Q: The target is a bacterial PIN domain nuclease: MIYLTDTNVLLGAVYRADARYSSVQVAVHKLWASGHELQTTFQNFAEFWNVSTRPANRNGFGNTSAQTDTSLRYIESLFPLLPDSPDVYPVWRQLVAKYKVLGVQVHDARLVAAMIAHNVKHILTFNVTDFQRYTDEGIEVVNPATV

The starting minibinder is: DDALDHLVKKDEKLDKTDGKDKEKKKRNTRQAIRLKIFEEIQELAEEAKKKGKKEEIEKYAKKLLKYAKKYGGEGKESDIKDIEEILEELKKNN

The two are predicted to dock like this:
């Protein structure tokens, strides 16, 4: 099966100082060993860069752009991108209306729209609460800690 | 130790197979090898700081270097550099 790998899992896969590092290593290896595929999106890579370069006192990793470039090249070798699709916008537009999505929640809805457009049923994320309402769309939310 | 060798043996066994799932299985196995090398580099760097078991650390670092060169993807040069730094640190400690 294909899992969409959320940004917080990508960060935990490469930054050993992240508290979730060990959980991500275990989960990723188990899923690969079971024959699953772990993919991600352009949105997740953009968010990865944002968080990696954000100052530590603003909940970032405080990395330079050069350090972040090195880390992202590594992540790119492990997690292929789902391709862009013209179907994402119409699905997202329906989701934000249906679930009355507010503010920054639009970004999670966009990931769900990408999953629907690509027929991806599983998302690997620590933000279980933020995606729970979308289980009615036929997605399964998987916490790395439970894998 | 045994986990990385197991993955490498799995990849080598897949080289001898034919099947439409072969390429997916090799991709997953090689992704797992790359991530395991990354994890073990970090562990080995910490062991090298403890200044014990120098010969065991050196032997394993050379093994990791071989696998990083063979299986490394876009980021293999960073792994190679990290392993070479471990080997250089071991030379400084008598």
């Amino acid at each position: 099966m294909i899992y969409l790998t959320d940004t917080n899992v990508l960060l935990g896969a490469v930054y050993r100082a992240d508290a979730r590092y060990s959980s991500v290593q275990v989960a990723v290896h188990k899923l690969w060993a079971s024959g699953h595929e772990l993919q991600t999106t352009f949105q997740n890579f953009a968010e990865f860069w944002n968080v990696s370069t954000r100052p530590a006192n603003r909940n970032g990793f405080g990395n330079t752009s050069a350090q972040t470039d090195t880390s992202l090249r590594y992540i790119e070798s492990l997690f292929p991108l789902l391709p862009d699709s013209p179907d994402v916008y119409p699905v997202w537009r329906q989701l934000v209306a249906k679930y009355k999505v507010l503010g920054v929640q639009v970004h999670d809805a966009r990931l769900v729209a990408a999953m629907i457009a690509h027929n991806v049923k599983h998302i690997l994320t620590f933000n279980v609460t933020d995606f729970q309402r979308y289980t009615d769309e036929g997605i399964e939310v998987v916490n790395p800690a439970t894998v | 130790d045994d986990a990385l060798d197991h993955l490498v043996k799995k990849d080598e066994k897949l080289d001898k197979t034919d099947g439409k799932d072969k390429e997916k299985k090799k991709r997953n196995t090689r992704q797992a090898i790359r991530l395991k090398i990354f994890e073990e580099i970090q562990e080995l760097a910490e062991e090298a700081k403890k200044k014990g078991k120098k010969e065991e650390i050196e032997k394993y670092a050379k093994k990791l270097l071989k696998y990083a060169k063979k299986y490394g993807g876009e980021g293999k040069e960073s792994d190679i550099k990290d392993i070479e730094e471990i080997l250089e640190e071991l030379k400084k400690n008598n």

A: All structures and effects on binding here are a model's predictions, and none has been measured.

Q: Is predicted binding impaired by Q31K in the binder?

A: Not at all; it's enhanced. Like glutamine, lysine on the binder's second helix rests against the target's Trp32 and Leu78 and hydrogen-bonds to Leu78's backbone. It gives up a hydrogen bond to Trp32, while binder Leu35 gains one to target Tyr74. These contacts don't clearly explain the gain, but Lys31 is carried forward.

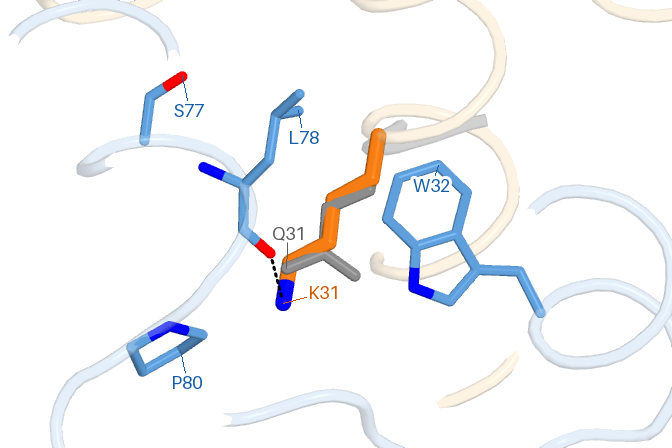
Q31K beside target Trp32 and Leu78, with the old side chain gray, the new one orange and target residues blue. Each close-up shows one of several predicted models, with close polar atoms joined by dashes; a bond that most other predictions lack is treated as absent in the text.

Q: Do N28D, A32M and D79W give the target a stronger predicted partner than the best design so far?

A: No, a far weaker one, with no reliable placement on the target. Binder Asn28 and Ala32 both lie against target Trp32, and Asn28 hydrogen-bonds to the target's backbone. Aspartate cannot donate such bonds and methionine may crowd the site, but neither effect is separable from D79W, near target Tyr74.

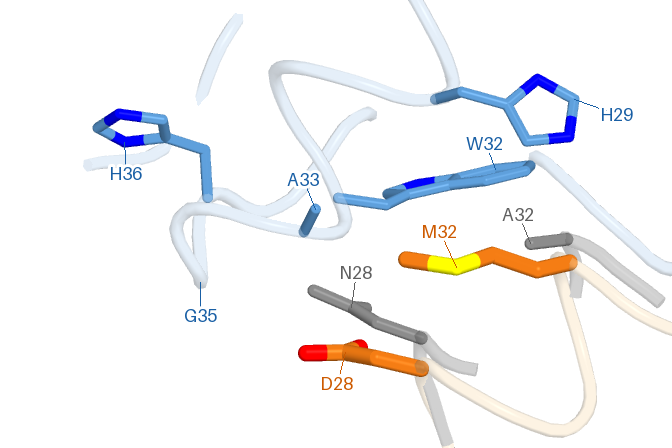
A32M and N28D near target His29, Trp32 and His36.

Q: Do A32S, F38N and S78D improve or worsen modelled binding?

A: They improve it greatly. Binder Ser32 trades alanine's contact with target Trp32 for a hydrogen bond to His29. Asn38 still touches target Tyr74 but loses phenylalanine's contact with Val14. On the fourth helix, Asp78 meets target Thr70, which serine only grazes, and forms a salt bridge with Arg73. The new polar pairings plausibly help, though no single replacement can take the credit. All three are kept.

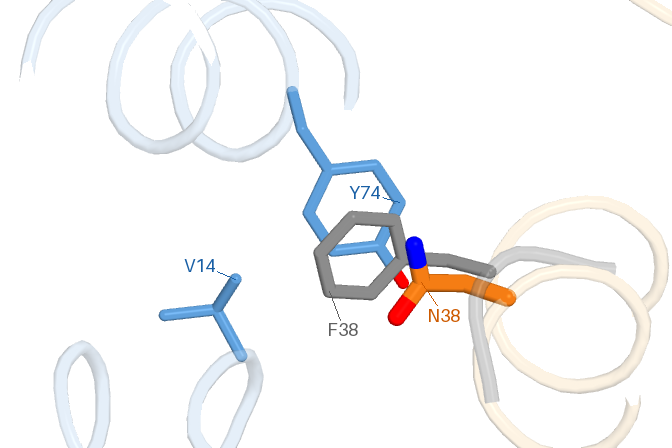
F38N beside target Val14 and Tyr74.

Q: Is binding expected to suffer with S32H, L35V and D78S?

A: Yes, severely, and the binder's position becomes uncertain. Serine cannot form the salt bridge to target Arg73, histidine may be too bulky beside target His29, and valine may fall short of the target's Gln25, Val28, His29 and Trp32, which leucine reaches. Any of these could be responsible.

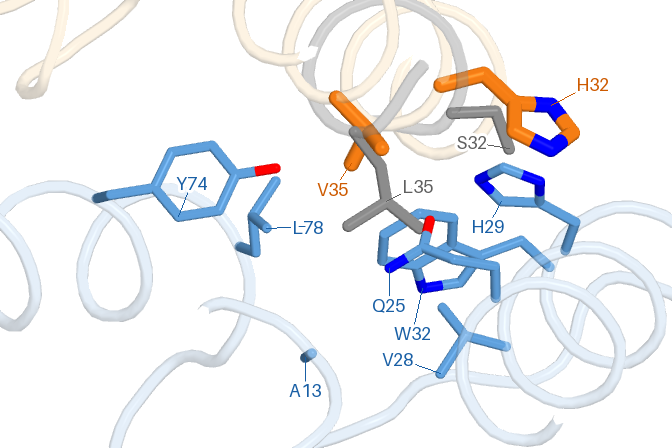
L35V and S32H near target Val28, His29 and Trp32.

Q: Do K25A and K31R make a stronger partner in the predictions?

A: No, a roughly equivalent one, so neither is kept. Binder position 25 has no lasting target contact either way. Arg31 retains the target's Trp32 and Leu78 and adds Pro80, but loses the hydrogen bond to Leu78's backbone. Either long, positive side chain seems acceptable here.

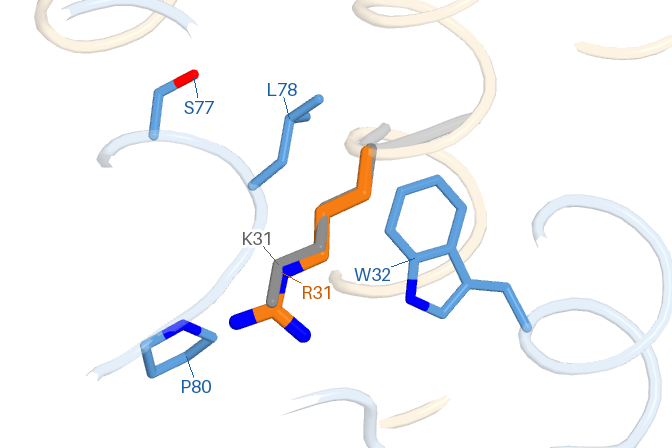
K31R beside target Trp32, Leu78 and Pro80.

Q: Can you tell me whether E39Q and E74T improve or worsen predicted binding?

A: Neither; they look neutral and are dropped. Binder residue 39 leans on target Tyr21 with or without its charge. In the binder's loop, Glu74 only brushes target Ser77, whereas threonine hydrogen-bonds to the backbone of Arg73 and Ser77. Binder Arg34 meanwhile swaps a hydrogen bond to target Ser77 for one to Tyr74. Extra contacts need not bring a net gain.

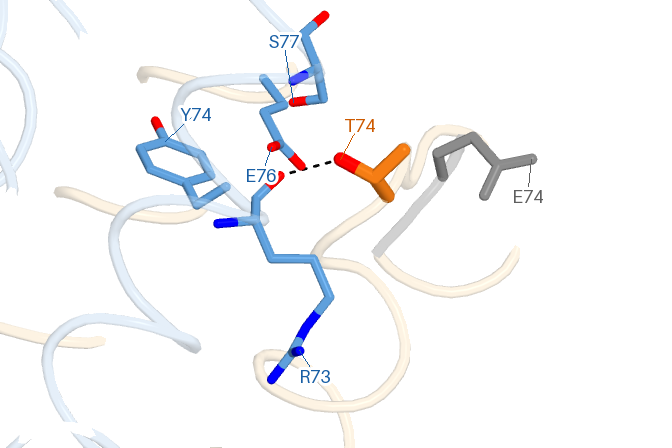
E74T near target Arg73 and Ser77.

Q: Is modelled binding impaired by E43A and G75V?

A: No, it's enhanced, and both are carried forward. Ala43 surrenders the binder's salt bridge from that position to target Arg16. However, where the loop's glycine makes no lasting contact, Val75 nestles against target Arg73 and Tyr74, and binder Asp79 now hydrogen-bonds to Tyr74. Nonpolar packing against the tyrosine may outweigh the lost charge pair, though neither replacement appears alone.

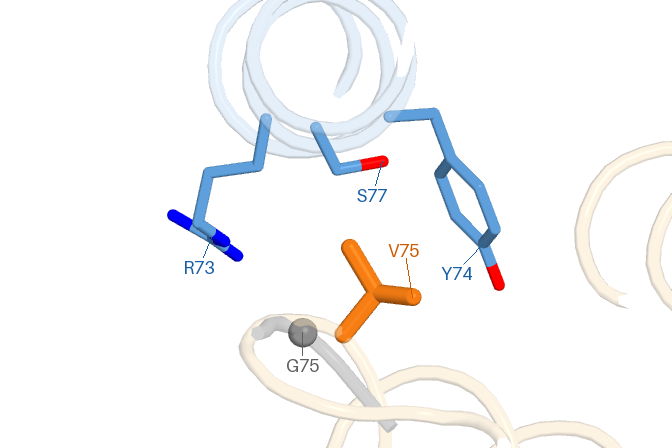
G75V beside target Arg73 and Tyr74.

Q: Would N28F, L35S and D79L be expected to yield a stronger partner?

A: No, a much weaker one, for which no dependable complex emerges. The binder's Phe28 cannot reproduce asparagine's hydrogen bonds to the backbone of target Trp32 and His36, nor can Leu79 bond to target Tyr74. Ser35 offers little of leucine's nonpolar surface. The blame could fall on any of the three.

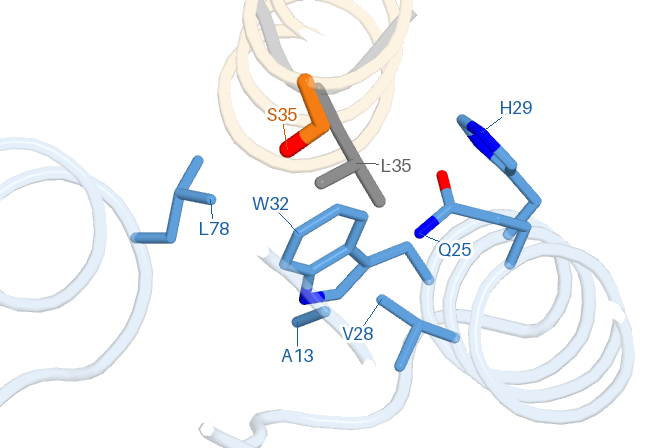
L35S, laid onto the earlier design's pose, near target Val28, His29 and Trp32.

Q: Do S32T and V75E improve or worsen computed binding?

A: They worsen it sharply. Binder Thr32 touches target His29 without serine's hydrogen bond. Glu75 keeps target Tyr74 and bonds to Ser77, but leaves Arg73 despite their opposite charges. Binder Leu35 also loses target His29, and Asp79 loses Tyr74, so both patches appear disturbed.

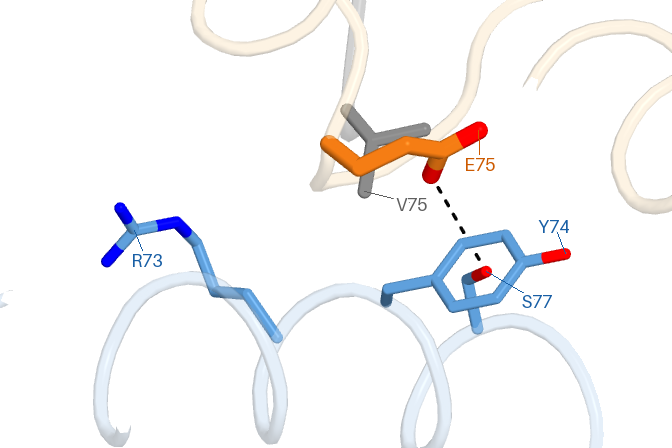
V75E near target Arg73, Tyr74 and Ser77.

Q: Do Q42Y and E46R impair predicted binding?

A: Yes, they impair it. Binder Tyr42 still lies against target Arg16 but lacks glutamine's hydrogen bonds to the backbone of Val14 and Arg16. Arg46 loses glutamate's salt bridge to target Arg16 and brings a like charge instead. This target loop seems to prefer an amide and an acid.

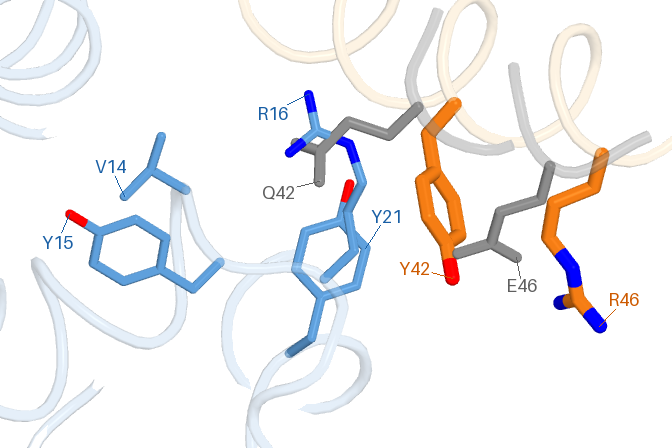
Q42Y and E46R near target Val14 and Arg16.

Q: Does L35H give the target a stronger modelled partner?

A: No, a far weaker one, with no trustworthy binding position. Binder Leu35 sits among the target's Gln25, Val28, His29, Trp32 and Leu78, and a flat, polar ring probably fits this largely nonpolar site poorly. This lone replacement isolates leucine's importance, consistent with the mutants carrying valine or serine there.

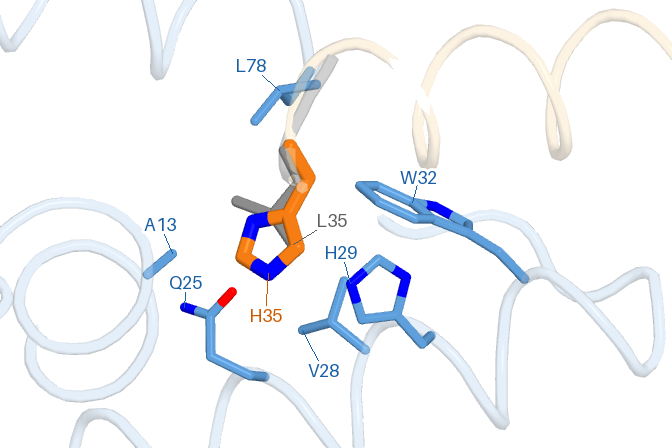
L35H, laid onto the earlier design's pose, near target Val28, Trp32 and Leu78.

Q: Is R34A predicted to improve or worsen binding?

A: It worsens it. Binder Arg34 hydrogen-bonds to the backbone of target Ser77 and rests on Leu78, while alanine merely skims Tyr74. Arginine's reach and donor groups apparently both suit this spot.

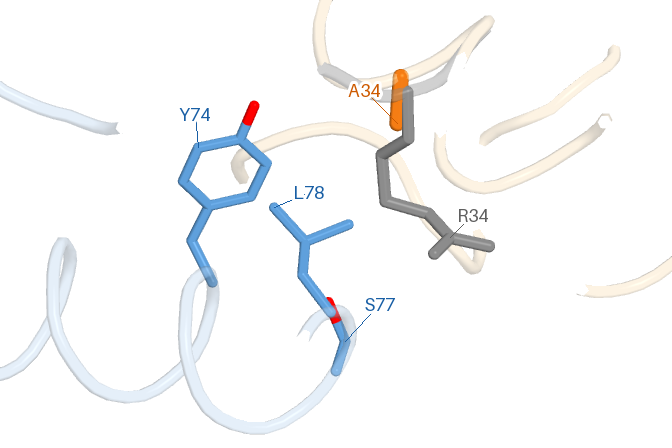
R34A near target Tyr74, Ser77 and Leu78.

Q: Is computed binding impaired by K31L and S32N?

A: Yes, it's impaired. Binder Leu31 keeps target Trp32 and Leu78 but cannot hydrogen-bond to Leu78's backbone. Asn32 adds to serine's contacts, bonding to target His29's side chain and backbone and touching Trp32. Yet binder Leu35 loses target His29, and Asp78 loses Thr70. The larger residue at 32 may hold the helix slightly away.

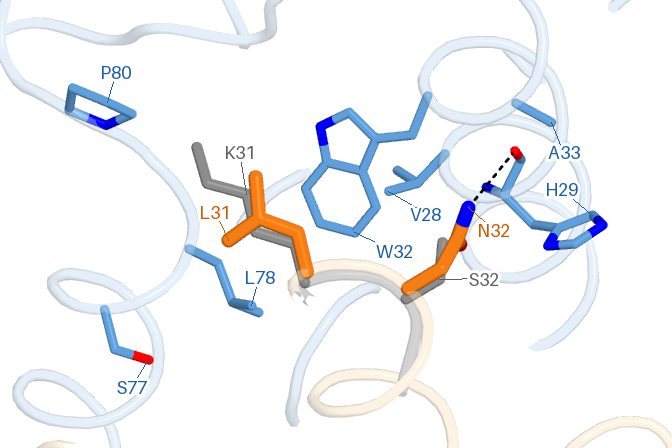
K31L and S32N near target His29, Trp32 and Leu78.

Q: Is K10V expected to make a stronger partner?

A: No, a much weaker one. Lys10, on the binder's first helix, hardly reaches target Ala33, and valine has no consistent contact, so local contacts don't explain the drop. Farther away, binder Val75 loses target Arg73 and Tyr74, and Asp79 loses its hydrogen bond, suggesting an indirect shift.

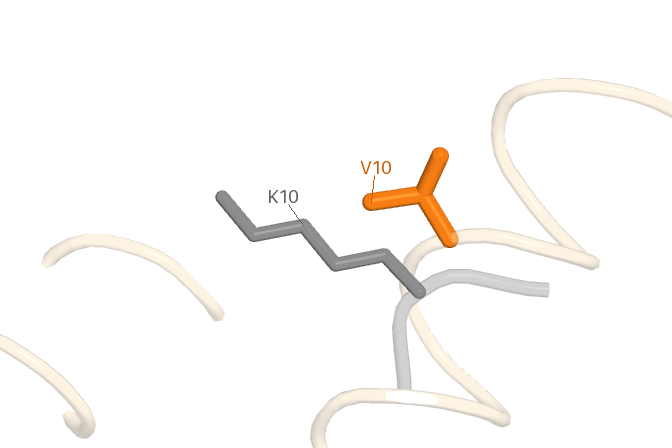
K10V, with the old binder laid onto the new pose and no target residue close enough to draw.

Q: Do K31M, S32L and D82H improve or worsen predicted binding?

A: They worsen it greatly. Binder Met31 and Leu32 retain packing but forfeit hydrogen bonds to target Leu78 and His29, respectively. His82 loses aspartate's faint contact with target Tyr74. Binder Leu35 parts from target His29, as with threonine or asparagine at 32, again hinting at crowding.

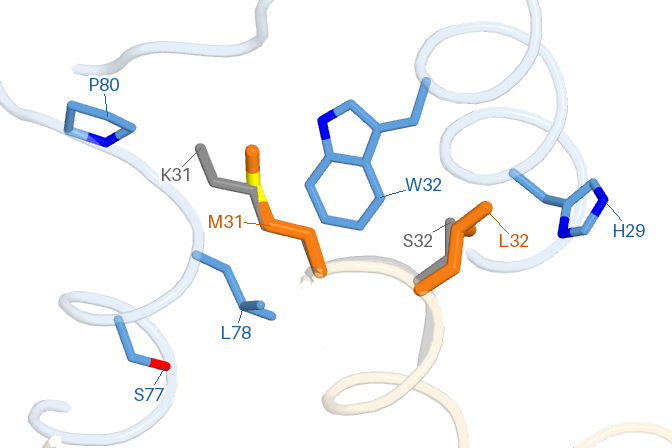
K31M and S32L near target His29, Trp32 and Leu78.

Q: Which design comes out best overall?

A: The mutant combining Q31K, A32S, F38N, E43A, G75V and S78D, predicted to bind far better than the start through a confidently modelled interface: DDALDHLVKKDEKLDKTDGKDKEKKKRNTRKSIRLKINEEIQALAEEAKKKGKKEEIEKYAKKLLKYAKKYGGEVKEDDIKDIEEILEELKKNN

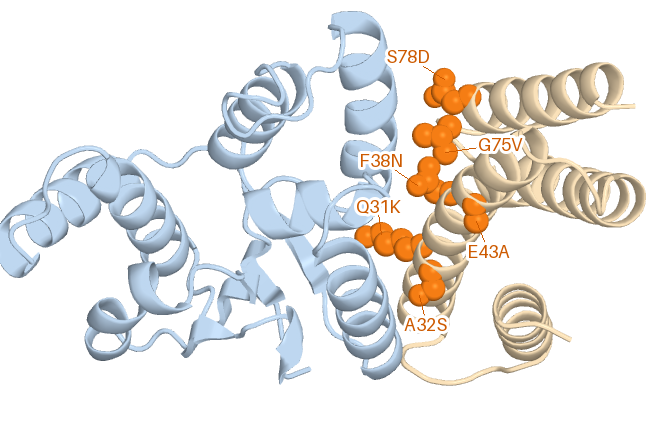
The final complex, with the target pale blue, the binder pale orange and side chains that differ from the start as orange spheres.

Q: What does this target want from a binder?

A: The predictions favor a helix with leucine at 35, against the target's Val28, His29, Trp32 and Leu78, and arginine at 34 reaching Ser77's backbone. They favor lysine or arginine at binder position 31 and a small serine at 32, bonded to target His29.

With evidence only from combined replacements, they also favor binder Asn28 along the target's backbone, Gln42 and Glu46 at target Arg16, and Val75, Asp78 and Asp79 around target Arg73 and Tyr74.

They argue against shrinking Leu35 or making it polar, enlarging Ser32, charging position 75, or trading these hydrogen bonds for nonpolar bulk. Even binder Lys10, at the interface's margin, is best left alone.